User: The target is a VRR-NUC domain-containing protein from Bacillota.

Target sequence: MLEREVEKYFKEQVENTSSYCLKFTSPGTRGVPDRIVVSDRGVFFVELKRPKGGRLSPWQRRWRKKFRDLGHEVIVIHDKEGVDDFVNCYLA

Starting nanobody, numbered sequentially: QVQLQESGGGTVQPGGSLKLSCSAAPEPGISIKAMGWFRQAPGQEREFVAGIRWVSGSTYYADSVKGRFTISRDNAMNAVYLQMNSVKAEDTAVYYCAAGTTFGLSSDSNSYDYWGQGTQVTVSS

The two are predicted to dock like this:
Amino acid sequence: MLEREVEKYFKEQVENTSSYCLKFTSPGTRGVPDRIVVSDRGVFFVELKRPKGGRLSPWQRRWRKKFRDLGHEVIVIHDKEGVDDFVNCYLA
Amino acid sequence: QVQLQESGGGTVQPGGSLKLSCSAAPEPGISIKAMGWFRQAPGQEREFVAGIRWVSGSTYYADSVKGRFTISRDNAMNAVYLQMNSVKAEDTAVYYCAAGTTFGLSSDSNSYDYWGQGTQVTVSS
């Protein structure tokens, strides 16, 4: 399963909760989370990875740690069932 | 951040059974999303055995253990178990409990953030 298939499913499921799924960028900075979810339950930073062989880059791992050290989770999702778990855990 | 403690290892005859346990003690603010078991025999790479998604309870297994091993969880105790049935000589290894904080169940050890110290399982005739 390709990362793009997970991304499509993610967007569909998030939007089904009346939430916004937006691209997140920081020009000149590598490895920031690539999605932001804006919902009535909160604002979430999300990285989507392919199911097999998908890994955070060294830059993404550093940023995930930096976010966590400041009290913010970068949510990492690898597959469609993981998308369902995220929606149920954070958006439902 | 997450302390993992395995137990239940030991010596078992081929065809026998053994049950491994792992308890997790996450620090506040850490949310476990998956747990699994890996194993490593002498001179071999660490390999995936079984995993469980914490939210849904869905499981999956390496082909080499399907039908013989069962992973389960205790929803109240932050614990996972590996029931090993019909064990074979090739199941001899150190078994490691692993916990991940990402939404995804993966056979890739890099998907798991926290590891136990390991418990020895020896299948001996």
């Amino acid at each position: 399963m390709l990362e793009r298939e997970v991304e499509k499913y993610f967007k569909e499921q998030v939007e089904n909760t009346s939430s916004y799924c937006l691209k997140f960028t920081s020009p000149g900075t590598r490895g920031v989370p690539d999605r932001i979810v804006v919902s009535d339950r909160g604002v979430f930073f999300v990285e989507l990875k392919r199911p097999k062989g998908g890994r955070l880059s060294p830059w993404q791992r550093r940023w995930r740690k930096k976010f966590r050290d400041l009290g913010h989770e970068v949510i990492v999702i690898h597959d469609k069932e993981g998308v369902d778990d995220f929606v149920n855990c954070y958006l439902a | 951040q997450v302390q993992l403690q395995e137990s239940g290892g030991g010596t078992v005859q081929p065809g026998g059974s053994l049950k491994l346990s792992c308890s997790a003690a996450p620090e506040p603010g850490i949310s476990i999303k998956a747990m699994g078991w890996f194993r490593q025999a002498p001179g071999q790479e660490r390999e995936f055995v079984a995993g469980i998604r914490w939210v849904s309870g869905s499981t999956y297994y390496a082909d080499s253990v399907k039908g013989r091993f069962t992973i389960s969880r205790d929803n109240a105790m932050n614990a996972v178990y590996l029931q090993m049935n019909s064990v074979k000589a090739e199941d001899t290894a150190v078994y490691y409990c692993a916990a991940g904080t990402t939404f995804g169940l993966s056979s890739d050890s890099n998907s798991y953030d926290y590891w136990g110290q390991g418990t020895q399982v020896t299948v001996s005739s």

Advisor: Every structure and outcome here comes from computational prediction rather than laboratory measurement.

User: What do K33Y and N110R do together?

Advisor: Predicted binding is stronger, making this variant the current lead. In CDR1, K33 forms a salt bridge with the target's E73, whereas Y33 hydrogen-bonds to and packs against both E73 and Y90. In CDR3, N110 only grazes the target's R55, and R110 puts a like charge beside it. Tyrosine looks the likelier source of the gain, but the substitutions arrive together, so neither can take the credit.

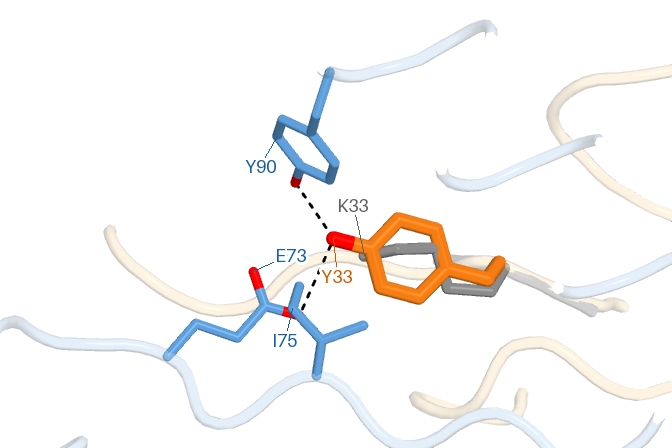
K33Y beside target E73, I75 and Y90, with the old side chain gray, the new one orange and target residues blue. In every panel, a dashed line is a polar contact in that particular model; some don't hold up in repeat predictions, and the text doesn't count them.

User: What about Y33L?

Advisor: Predicted binding is much weaker. Leucine keeps no steady contact with the target, although the binder's R110 now packs against target R55. Shorter and without a hydroxyl, leucine probably cannot reach E73 and Y90 as tyrosine does.

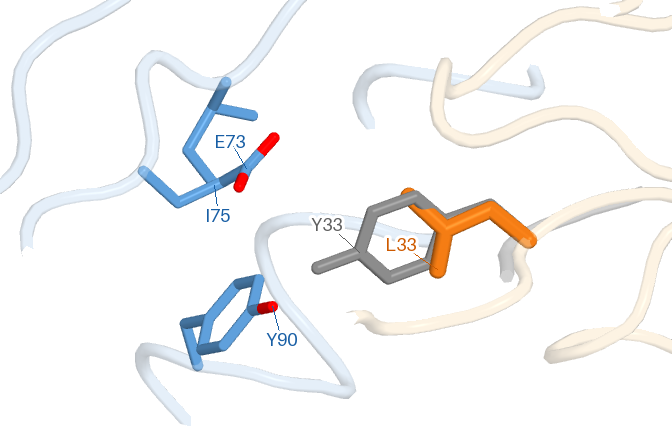
Y33L with target E73, I75 and Y90.

User: How do V55L and S58N in CDR2 fare?

Advisor: They weaken predicted binding. L55 still rests on the target's D85 and C89, and N58 keeps the hydrogen bond to its E81. Elsewhere, binder I30 gains packing on target R68, while Y33 stops packing on target Y90. The larger side chains may nudge the binder out of position, though neither is tested alone.

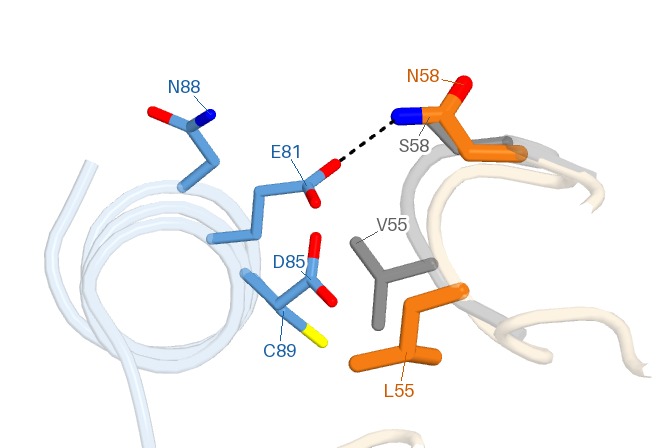
V55L and S58N with target E81, D85, N88 and C89.

User: And I30L in CDR1?

Advisor: This variant is predicted to bind more weakly than the current lead. I30 has no steady target contact, and L30 merely brushes the target's R68, so the contacts do not explain the decline.

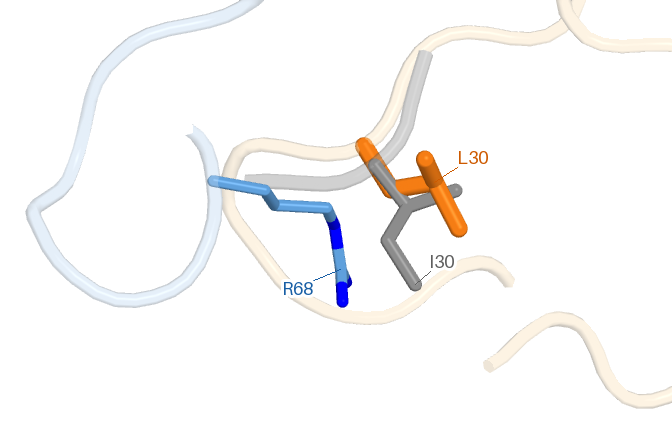
I30L with target R68.

User: What happens with Y33F and R53G?

Advisor: Predicted binding falls sharply, and the complex has no reliable arrangement. Phenylalanine lacks the hydroxyl that Y33 offers to the target's E73 and Y90. Glycine removes the CDR2 arginine that forms salt bridges with the target's D79 and E81. Either loss could be responsible.

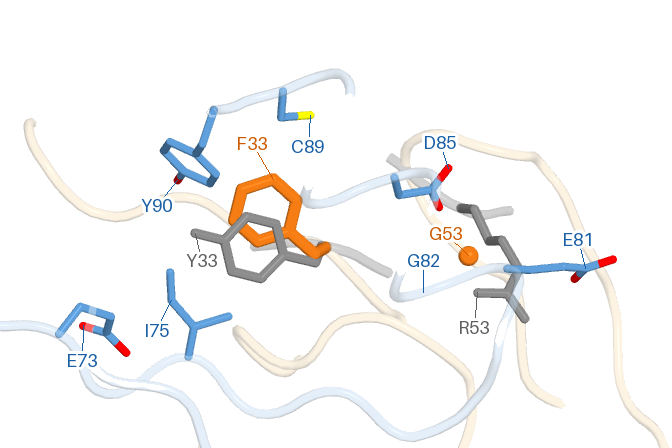
Y33F and R53G with target E73, I75, E81, G82, D85, C89 and Y90.

User: What about R53Q alone?

Advisor: Predicted binding is much weaker, again without a dependable pose. Glutamine can hydrogen-bond, but it is shorter and neutral, so it cannot replace the salt bridges to target D79 and E81. This acidic patch appears to need a long, positively charged partner.

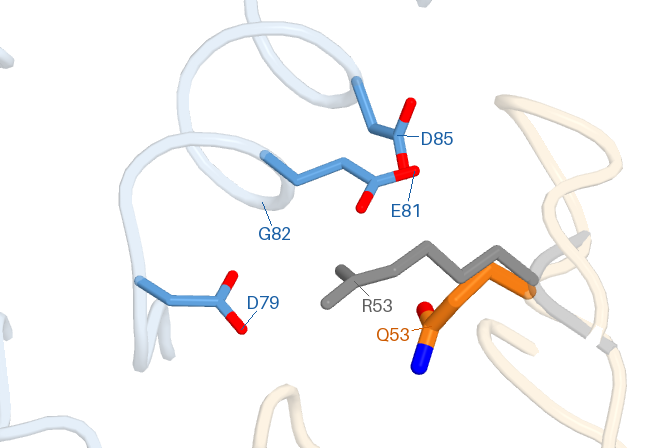
R53Q laid onto the earlier design's pose, with target D79, E81, G82 and D85.

User: How does Y33N compare?

Advisor: It is expected to bind far more weakly, and its placement on the target is uncertain. Asparagine is polar but lacks tyrosine's reach and ring, suggesting that polarity alone cannot engage target E73 and Y90.

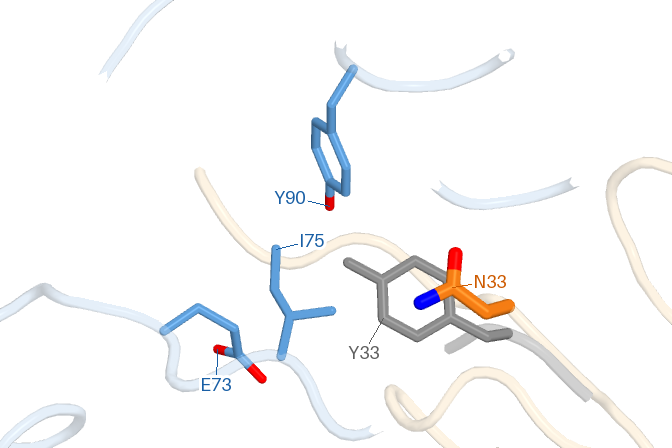
Y33N with target E73, I75 and Y90.

User: What do S31K and Y33K do?

Advisor: Predicted binding is weaker. S31 only skims the target's E73 and Y90, whereas both lysines form salt bridges with E73, and K33 also hydrogen-bonds to Y90. The ring's packing is gone, however. The extra charge may not compensate, particularly with two lysines sharing one glutamate.

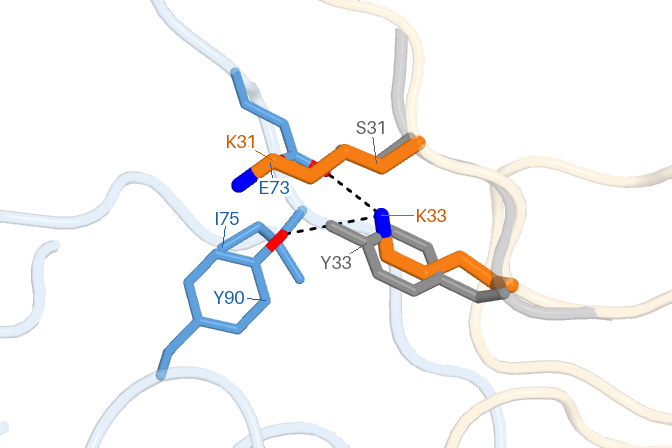
S31K and Y33K with target E73, I75 and Y90.

User: What about S56N with F103E?

Advisor: The pair greatly weakens predicted binding and leaves no credible pose. In the current lead, S56 of CDR2 hardly meets the target's E81 and D85. F103 of CDR3 nestles among target I75, I77, G82, D85, F86 and Y90, while its backbone hydrogen-bonds to the backbones of V76 and H78. A negative charge in that largely hydrophobic pocket is the likelier problem, though it is not isolated.

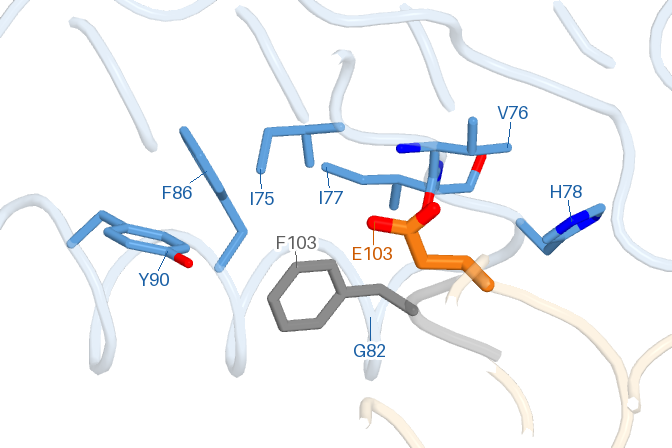
F103E laid onto the earlier design's pose, with target I75, V76, I77, H78, G82, F86 and Y90.

User: And F103M with G104A?

Advisor: Here too predicted binding is much weaker, with no settled arrangement. Methionine is hydrophobic, but its flexible chain may fill the pocket less well than a flat ring. Alanine adds a methyl where G104 lightly touches target H78 and D79. Their effects cannot be separated.

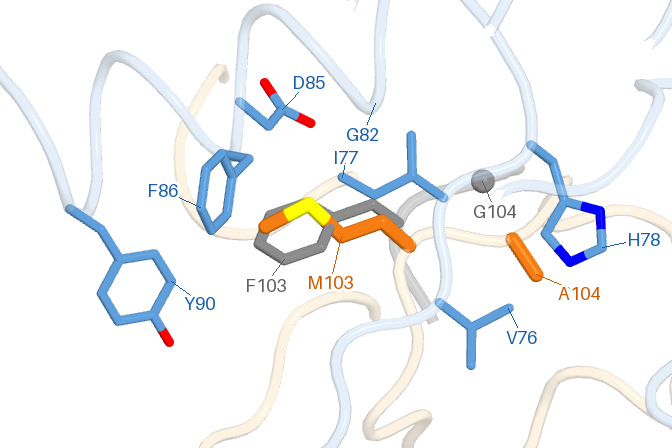
F103M and G104A with target V76, I77, H78, G82, D85, F86 and Y90.

User: What does Y33I do?

Advisor: It makes predicted binding far weaker. Isoleucine loses target E73 and only grazes Y90, and the wider interface shifts. Binder R53 trades its salt bridge to D79 for one to D85, V55 leaves D85, and S58 loses its hydrogen bond to E81. New packing of binder I30 on R68 and L105 on H78 does not make up for this. Tyrosine may help hold the whole binder in register.

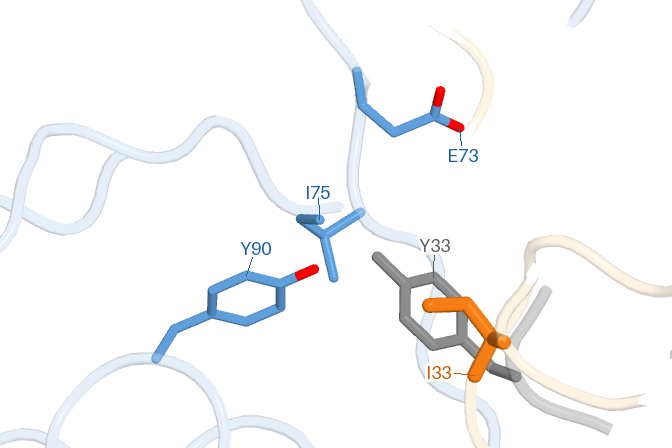
Y33I with target E73, I75 and Y90.

User: How do S31H and V55N fare?

Advisor: Predicted binding drops steeply, and no trustworthy pose emerges. Histidine adds bulk near the target's E73 and Y90, while asparagine puts a polar group where valine packs on its D85 and C89. Either crowding or lost packing could explain the result.

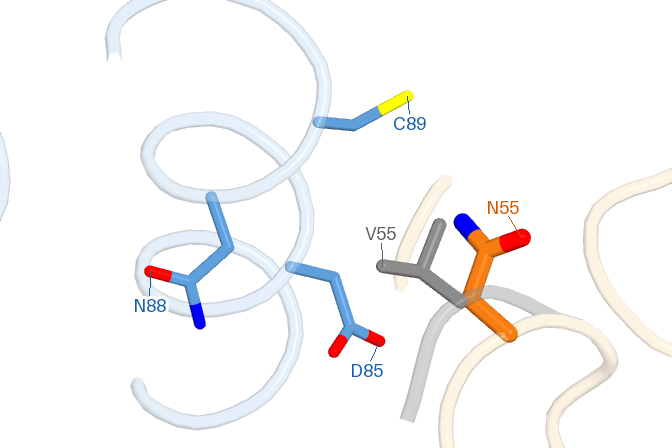
V55N with target D85, N88 and C89.

User: What about F103L with R110N?

Advisor: This variant has much weaker predicted binding. L103 keeps the backbone hydrogen bonds and packs on target I75, I77, G82 and F86, but misses D85 and Y90. Binder Y33 also loses its packing on Y90, and S58 its bond to E81, while T102 gains packing on H78. N110 removes the like charge beside target R55, scarcely touching that residue. An underfilled pocket is a plausible cause, but the change at 110 may contribute.

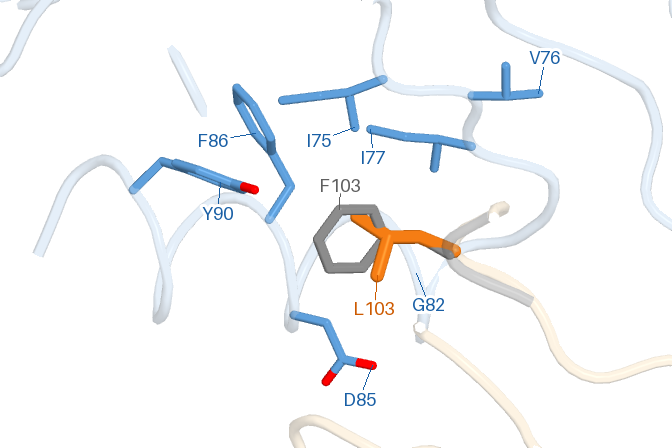
F103L with target I75, V76, I77, G82, D85, F86 and Y90.

User: And V55Y with F103I?

Advisor: Binding is predicted to be far weaker, with the binder's position unresolved. Tyrosine may be too large for valine's place against target D85 and C89, and branched isoleucine may fit the phenylalanine pocket poorly. This variant cannot distinguish the two.

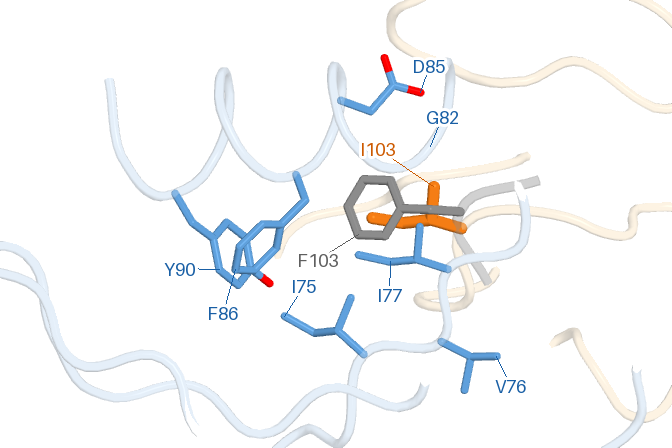
F103I with target I75, V76, I77, G82, D85, F86 and Y90.

User: What happens with G104I?

Advisor: Predicted binding is stronger, and this variant becomes the current lead. Where glycine only brushes the target's H78 and D79, isoleucine packs against H78. Binder R53 gains a salt bridge to D85, and R110 packs on target R55. S58 loses its hydrogen bond to E81, and F103 its backbone bond to H78. The new packing and salt bridge seem to outweigh those losses.

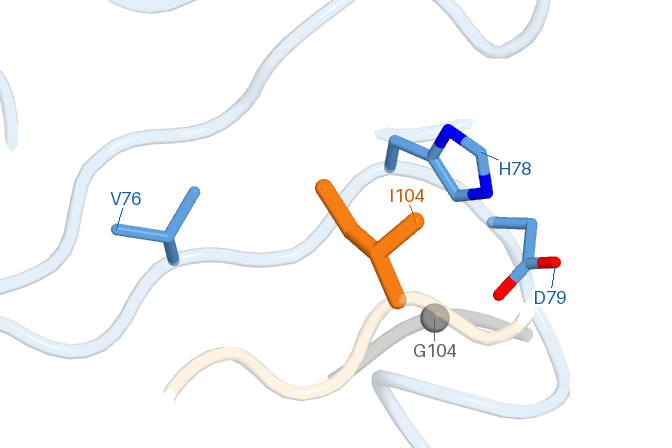
G104I with target V76, H78 and D79.

User: What about I104Y?

Advisor: Compared with the new lead, predicted binding is much weaker, and no reliable pose remains. The space where isoleucine meets target H78 may be too tight for a long, rigid aromatic side chain.

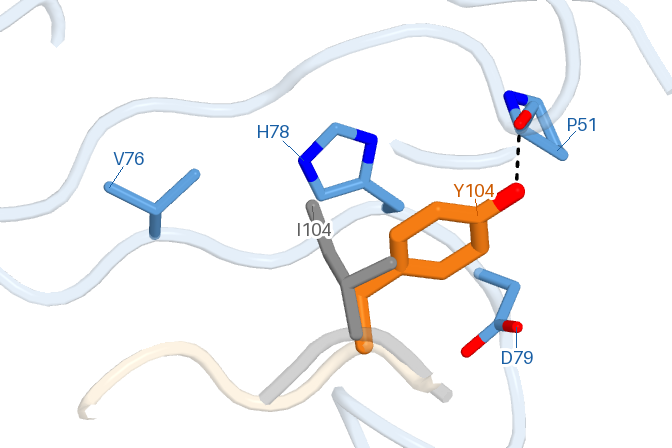
I104Y with target P51, V76, H78 and D79.

User: How do F103L and I104T compare?

Advisor: They leave predicted binding far weaker and the pose uncertain. Leucine removes the ring from the target's hydrophobic pocket, while threonine offers a smaller, more polar surface to its H78. Both could loosen the grip of CDR3.

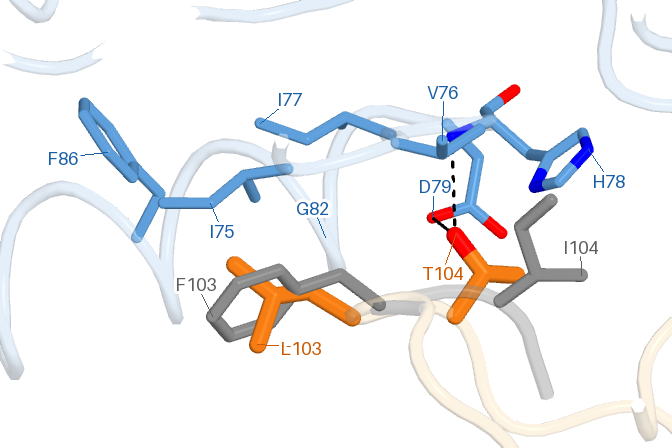
F103L and I104T with target I75, V76, I77, H78, D79, G82 and F86.

User: Which design is best overall?

Advisor: The one carrying K33Y, G104I and N110R. Its predicted binding is much stronger than the starting nanobody's, and its interface is modelled with confidence.

Final sequence: QVQLQESGGGTVQPGGSLKLSCSAAPEPGISIYAMGWFRQAPGQEREFVAGIRWVSGSTYYADSVKGRFTISRDNAMNAVYLQMNSVKAEDTAVYYCAAGTTFILSSDSRSYDYWGQGTQVTVSS

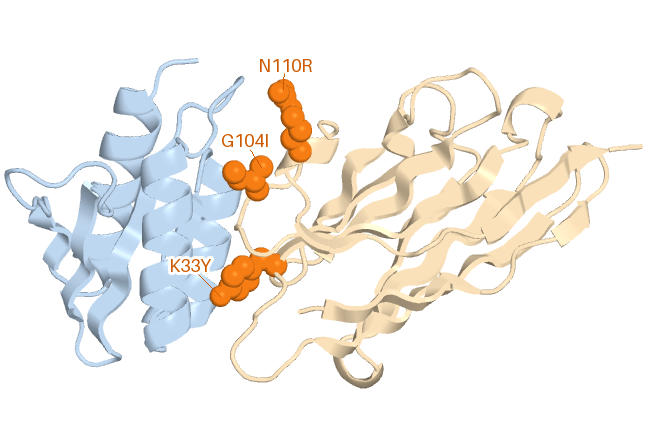
The final complex, with the target pale blue, the binder pale orange and side chains that differ from the start as orange spheres.

User: What does this target want from a binder?

Advisor: The predictions favor tyrosine at binder position 33, packing and hydrogen-bonding against target E73 and Y90, and arginine at 53, facing the acidic D79, E81 and D85. They also favor phenylalanine at 103, in the pocket around target I75, I77, F86 and Y90, although every replacement there comes with a second substitution.

Around these, they favor a medium-sized hydrophobic side chain, isoleucine, at 104 against target H78, and compact valine at 55 against D85 and C89, the latter also judged only from paired changes. Binder T101 hydrogen-bonds to target R64 and T102 packs on V76, but neither is varied. R110 is tolerated beside target R55, with no separate evidence that it helps.

By these predictions, avoid shorter or aliphatic side chains at 33, a neutral residue at 53, losing the ring at 103, and a bulky aromatic at 104.